The starting design is a nanobody modelled against a cold shock domain-containing protein from the Terrabacteria group, its CDR loops resting on the target's strands and neighbouring loops.

Target: MERGVVKWFDGRMGYGFVVDAQGRDVFLHRRVLRRAGRRRLDPGEIVEYEAEVTPRGIKITQLVVRAREPLE

Starting nanobody: EVQLVESGGGLVQAGGSLGLSCSASGLTSGINVMGWYRQAPGKQREFVARISNVGVIKYADTVKGRFTISRDNAKNTVYLQMNSLKPEDTAVYYCSSRELGRPRYWGQGTLVTVSS

This is the structural model for those sequences.
């Protein structure tokens, strides 16, 4: 699995982007997010994912989002 | 183990400005997020701002437009410029770091007091 940081996710548009370690935008569709058990993501969350390269860019196929840790 | 050292806290009058810094040691070369939280007396610790080493930033709504977070990746140092300070910004400010597969780390905190 690769790691990235959520850039933004827009629930109205139904998609967003994750930034990978090389600074590239990786596409995230809401269906993949919902399959991971989440409805939204905030900028700066760290995620793990599988992706495929397509003619249009890099697309997330599976996402793992950990439960948020309690603030201390 | 990650160690975080905050500096820059102090006493400032309402409407004033103050800059905080936090130096990290022990972070891996992978993706990480550093940020600031604060805790006022009698309240729970709350999020202020965070910045990743790939440039993604988030602010709490209560500080947007007044606070600016920035980062020097070569030094693993994060900065918080606080402008237009209000008495309700009075708190101990904690630096934090987050990496997947490791616990969240905290600094010891630096006190910011905003007087009217």
């Amino acid at each position: 699995m690769e790691r990235g940081v959520v850039k933004w996710f827009d629930g109205r548009m139904g998609y967003g982007f994750v930034v990978d370690a090389q600074g590239r935008d990786v596409f995230l569709h809401r269906r993949v997010l919902r399959r991971a058990g989440r409805r939204r993501l905030d900028p700066g969350e760290i995620v793990e994912y599988e992706a495929e390269v397509t003619p249009r860019g890099i697309k997330i196929t599976q996402l793992v989002v950990r439960a948020r840790e309690p603030l201390e | 183990e990650v160690q975080l050292v905050e500096s820059g806290g102090g006493l400032v009058q309402a409407g004033g400005s103050l800059g905080l810094s936090c130096s990290a040691s022990g972070l891996t070369s992978g993706i990480n997020v550093m940020g600031w939280y604060r805790q006022a007396p009698g309240k729970q610790r709350e999020f202020v701002a965070r910045i990743s080493n790939v440039g993604v930033i988030k602010y709490a709504d209560t500080v947007k437009g007044r606070f600016t977070i920035s980062r020097d990746n070569a030094k693993n140092t994060v900065y918080l410029q606080m402008n237009s300070l209000k008495p309700e910004d009075t708190a101990v400010y904690y630096c934090s770091s987050r990496e997947l597969g490791r616990p969240r780390y905290w600094g010891q905190g630096t006190l910011v007091t905003v007087s009217s």

Residues are numbered sequentially along each chain, without an antibody scheme. The binder's CDR1 and CDR2 cover a largely nonpolar patch around the target's Val5, Val19 and Ile46. CDR3 reaches from Ile46 to the target's Glu48 and Glu69, and framework Tyr37 meets the target's Leu71.

All structures and outcomes here come from calculation, not from measured affinities. Each mutant is compared with the baseline, the best design so far.

## Tyrosine at 31

What does p.Ile31Tyr do in CDR1? Predicted binding is much weaker. Ile31 nestles among the target's Arg3, Gly4, Val5, Ala21 and Ile46, whereas the mutant cannot be placed reliably. A phenol ring may be too bulky here.

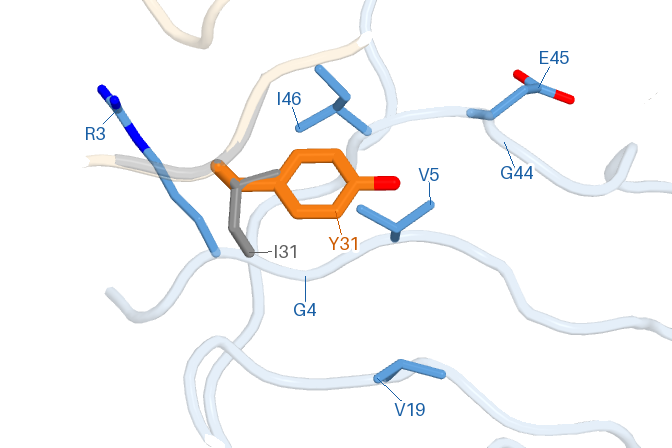
The p.Ile31Tyr mutant laid onto the baseline pose near Arg3, Val5 and Ile46, with the old side chain gray, the new one orange and target residues blue. Dashes in these pictures mark polar contacts in a single prediction; only those that persist from model to model count as bonds in the text.

## Serine at 99

How does p.Glu99Ser fare in CDR3? The calculation strongly disfavors it and finds no dependable binding position. Glu99 only grazes the target's Ile46, so its contacts do not explain the loss.

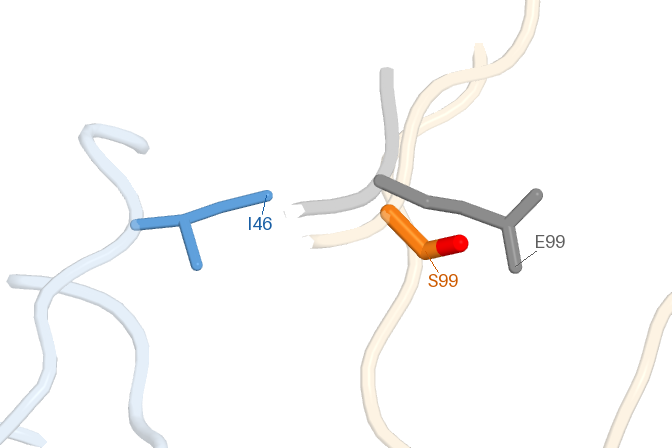
The p.Glu99Ser substitution beside the target's Ile46.

## Leucine at 31

What about p.Ile31Leu? It is expected to hurt badly. Isoleucine's fit between the target's Val5 and Ile46 gives way to an uncertain pose. Leucine is the same size but branches farther from the backbone, which suggests that shape matters here.

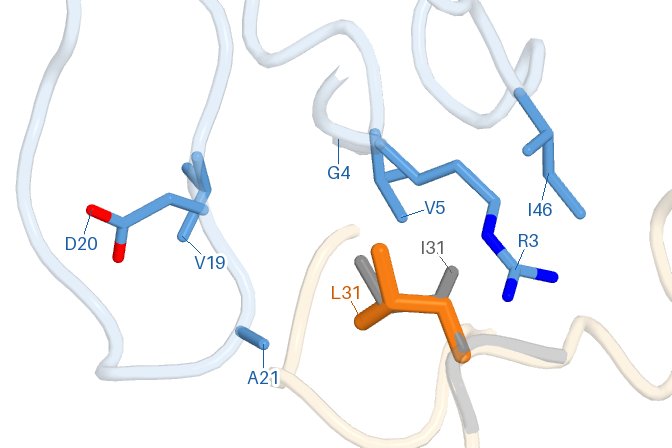
The p.Ile31Leu substitution with the target's Arg3, Val5, Ala21 and Ile46.

## Aspartate at 52

What follows from p.Ser52Asp in CDR2? The predicted effect is strongly negative, with no trustworthy complex. Ser52 lies against the target's Val5, and a carboxylate would probably pay dearly for shedding water beside that nonpolar side chain.

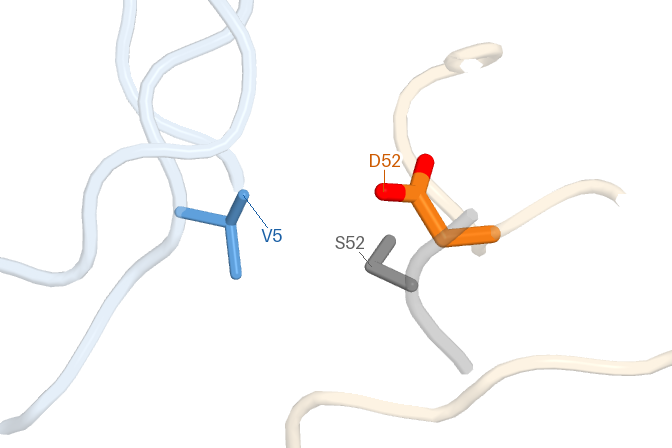
The p.Ser52Asp substitution next to the target's Val5.

## Alanine at 50

How does the calculation treat p.Arg50Ala in CDR2? It is heavily disfavored. Arg50 hydrogen-bonds to the backbone of the target's Pro43, while the mutant has no settled placement. Alanine offers neither reach nor positive charge, and either could matter.

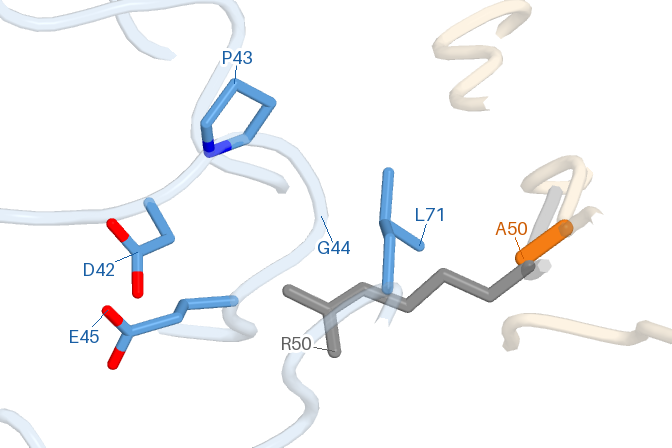
The p.Arg50Ala substitution near the target's Asp42, Pro43 and Gly44.

## Lysine at 54

What happens with p.Val54Lys in CDR2? This mutant is expected to be a far weaker binder, and its orientation is unresolved. Val54 rests on the target's Val5 and Val19, a greasy surface that probably suits a long, charged side chain poorly.

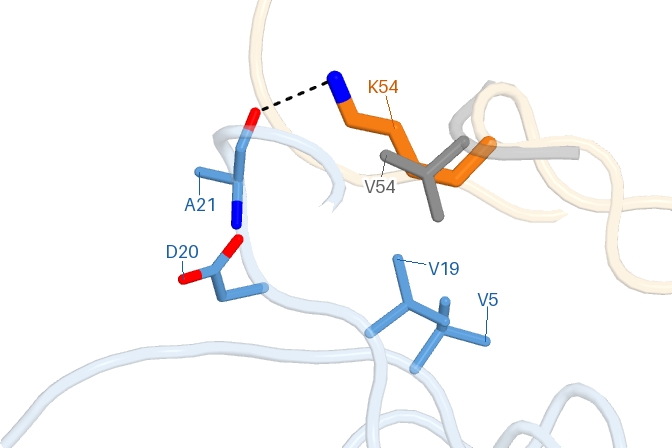
The p.Val54Lys substitution by the target's Val5 and Val19.

## Alanine at 56

What is the effect of p.Val56Ala, also in CDR2? Predicted binding is far weaker. Val56 sits among the target's Val5, Lys7 and Pro43. Removing its methyl groups may leave a gap, though the mutant's pose is too uncertain to tell.

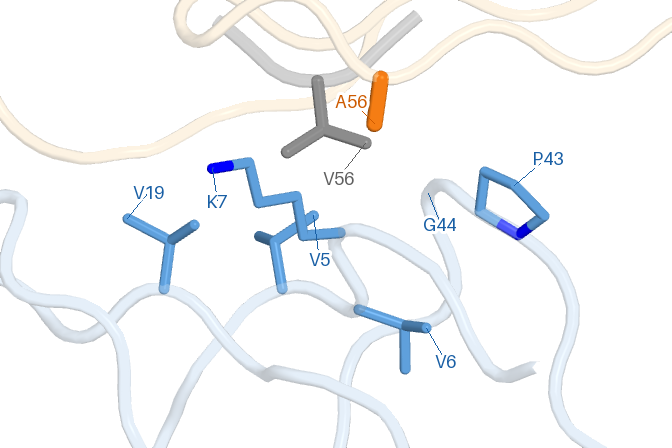
The p.Val56Ala substitution among the target's Val5, Lys7 and Pro43.

## Asparagine at 56

And p.Val56Asn? It too is expected to hurt greatly, leaving no credible pose. Asparagine is near valine in size but polar. Together with alanine, it suggests that the site by the target's Val5 and Pro43 needs nonpolar bulk.

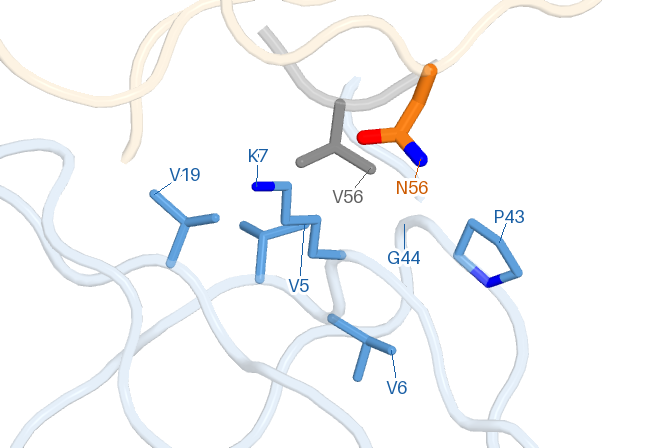
The p.Val56Asn substitution with the target's Val5, Lys7 and Pro43.

## Tyrosine at 101

How does p.Gly101Tyr fare in CDR3? Predicted binding is stronger, and this mutant becomes the baseline. Glycine makes no lasting contact, whereas tyrosine lies against the target's Arg3, Glu48 and Arg66 and hydrogen-bonds to Glu48. A ring with a polar tip plausibly suits these long, charged side chains, outweighing the contact that the binder's Leu100 loses with the target's Val47.

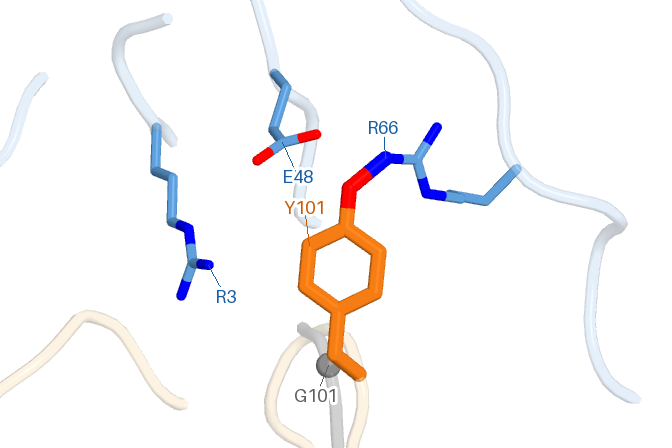
The p.Gly101Tyr substitution with the target's Arg3, Glu48 and Arg66.

## Tyrosine at 31, revisited

What does p.Ile31Tyr do with Tyr101 present? The predicted effect is again strongly negative. Ile31 still occupies its site by the target's Val5 and Ile46, and tyrosine again yields no reliable pose. The CDR3 gain apparently cannot compensate.

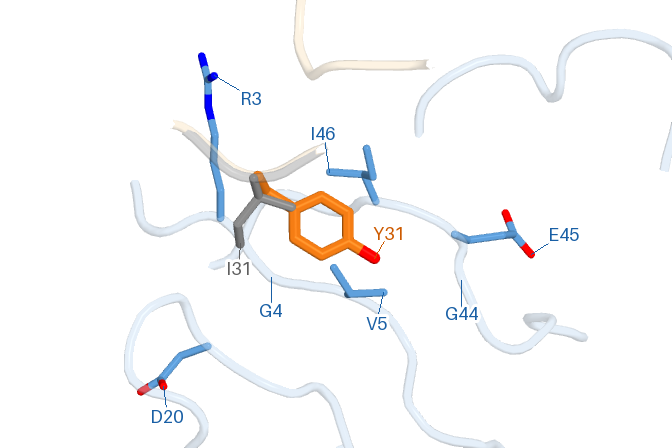
The p.Ile31Tyr mutant laid onto the baseline pose near the target's Arg3, Val5 and Ile46.

## Phenylalanine at 100

What comes of p.Leu100Phe in CDR3? The calculation favors it, and it joins Tyr101 in the baseline. Leucine touches the target's Arg3, Ile46, Glu48 and Arg66. Phenylalanine keeps these, regains Val47 and adds Val64, so the broader ring probably covers more of the strands' nonpolar surface.

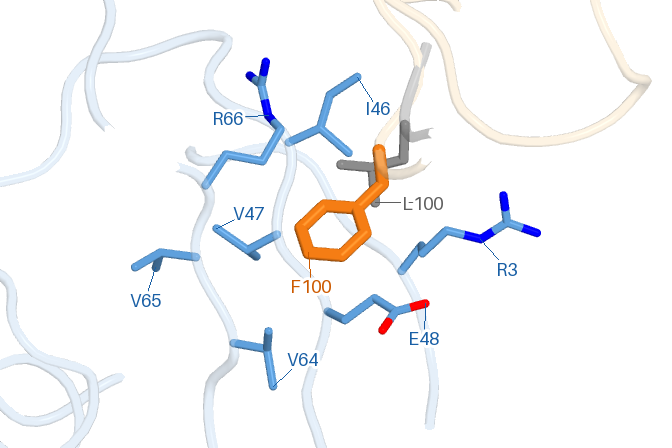
The p.Leu100Phe substitution with the target's Ile46, Val47, Val64 and Arg66.

## Tyrosine at 98

How does p.Arg98Tyr turn out in CDR3? It is expected to be a much weaker binder, with no dependable placement. Arg98 touches the target's Ile46 and Arg66 and forms a salt bridge with Glu69. Tyrosine would remove the like charge beside Arg66, but the salt bridge seems to be worth more.

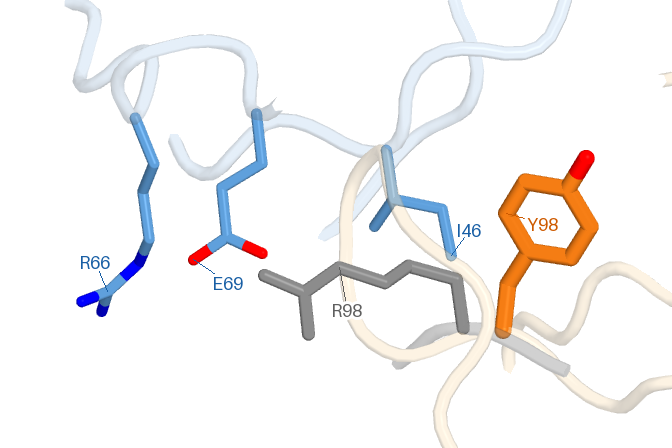
The p.Arg98Tyr substitution near the target's Ile46, Arg66 and Glu69.

## Lysine at 50

What does p.Arg50Lys bring? It is expected to help and is carried into the baseline. By now Arg50 touches the target's Gly44 and forms a salt bridge with Glu72, besides its hydrogen bond to the Pro43 backbone. Lysine keeps the Gly44 contact and the salt bridge but drops the hydrogen bond, which is evidently dispensable. No new contact explains the gain.

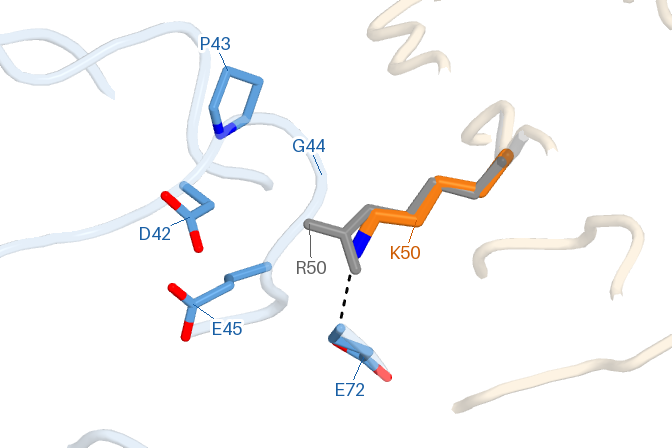
The p.Arg50Lys substitution with the target's Pro43, Gly44 and Glu72.

## Glycine at 50

What about p.Lys50Gly? Predicted binding is much weaker, and the pose becomes uncertain. Glycine has no side chain to meet the target's Gly44 or pair with Glu72. Taken with alanine, this points to a need for a long, positive residue.

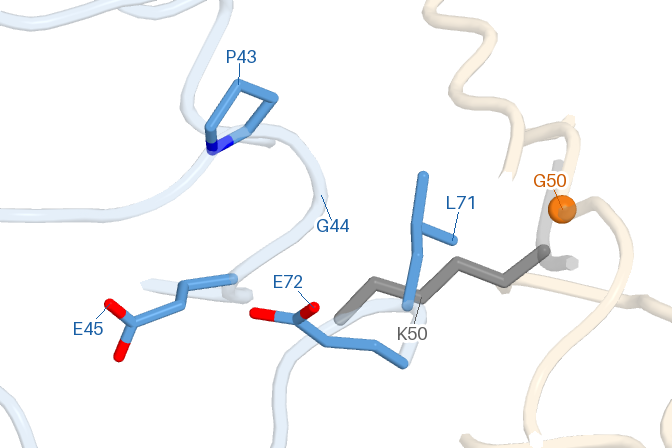
The p.Lys50Gly substitution near the target's Gly44 and Glu72.

## Tryptophan at 31

How is p.Ile31Trp judged? The calculation strongly disfavors it and cannot settle on a complex. The indole would have to fit where isoleucine meets the target's Arg3, Gly4, Val5, Ala21 and Ile46. As with tyrosine and leucine, a mismatch in shape is a likely cause.

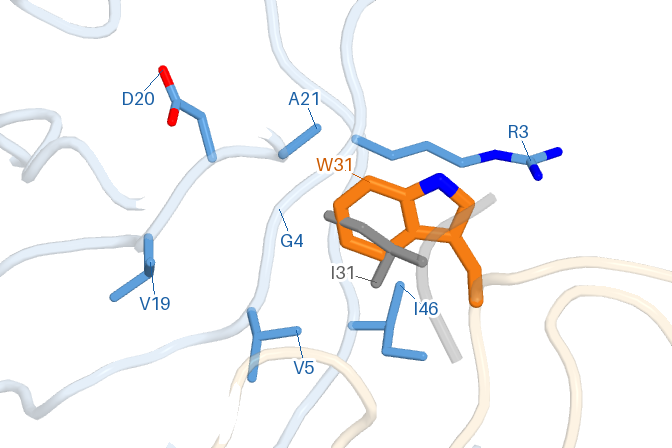
The p.Ile31Trp substitution among the target's Arg3, Val5, Ala21 and Ile46.

## Isoleucine at 33

What does p.Val33Ile do in CDR1? The predicted effect is negative, so valine stays. Isoleucine keeps valine's contact with the target's Ile46 and adds Gly44, but the binder's Arg98 loses touch with Ile46. The extra carbon may disturb the packing nearby.

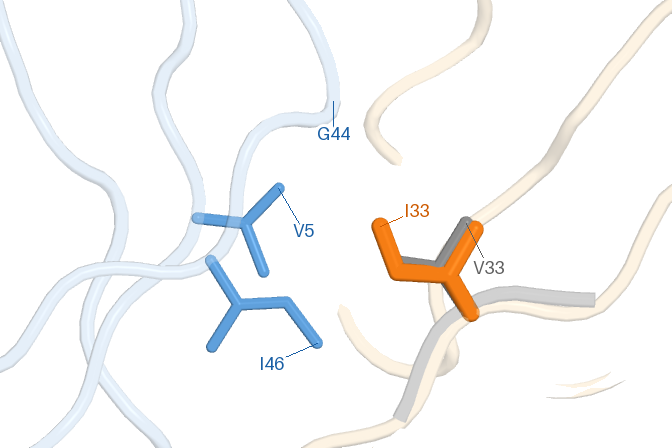
The p.Val33Ile substitution by the target's Val5, Gly44 and Ile46.

## Phenylalanine at 32

What results from p.Asn32Phe in CDR1? It is expected to hurt severely. Both side chains merely brush the target's Ile46, so the ring gains nothing there, while the binder's Lys50 loses its salt bridge to the target's Glu72. The harm may be indirect, perhaps through a shift in how the nanobody sits.

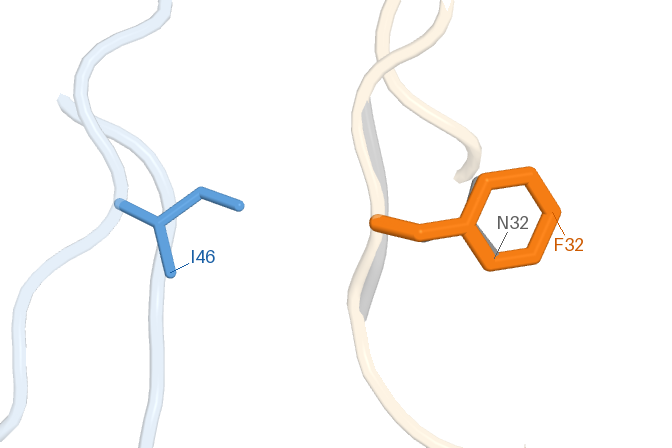
The p.Asn32Phe substitution beside the target's Ile46.

## What this target wants

The best design carries p.Arg50Lys, p.Leu100Phe and p.Gly101Tyr. It is expected to be a far stronger binder than the start, and its interface is modelled with confidence.

Final nanobody: EVQLVESGGGLVQAGGSLGLSCSASGLTSGINVMGWYRQAPGKQREFVAKISNVGVIKYADTVKGRFTISRDNAKNTVYLQMNSLKPEDTAVYYCSSREFYRPRYWGQGTLVTVSS

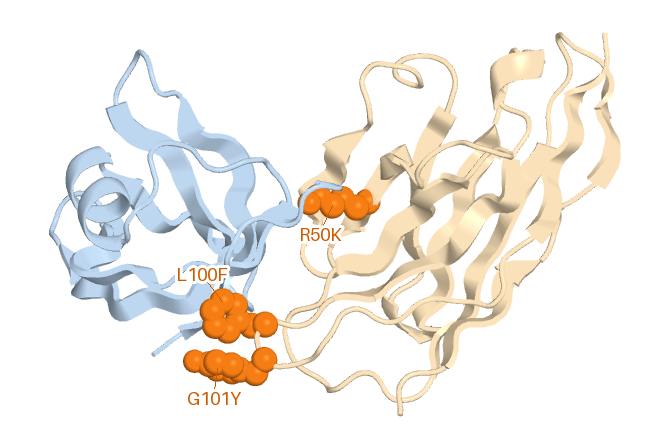
The final complex, target pale blue and binder pale orange, with side chains that differ from the start as orange spheres.

The predictions favor compact, branched, nonpolar side chains over the target's Val5, Val19 and Ile46: the binder's Ile31, Val33, Val54 and Val56, with small, neutral Ser52 alongside. In CDR3 they favor aromatic rings, with Phe100 reaching the target's Val47 and Val64, and Tyr101 hydrogen-bonding to its Glu48.

They also favor positive residues facing the target's acidic loops. The binder's Lys50 pairs with Glu72 and its Arg98 with Glu69. Lys58 pairs with the target's Asp42, and Arg104 with Glu69 and Glu72, although neither binder position is varied here.

The calculations argue against enlarging or reshaping the binder's residues 31 and 33, adding charge at 52 or 54, making 56 smaller or polar, and removing the long, positive side chains at 50 and 98. They also favor keeping Asn32 and Glu99, which hardly meet the target yet are costly to replace in the mutants tried.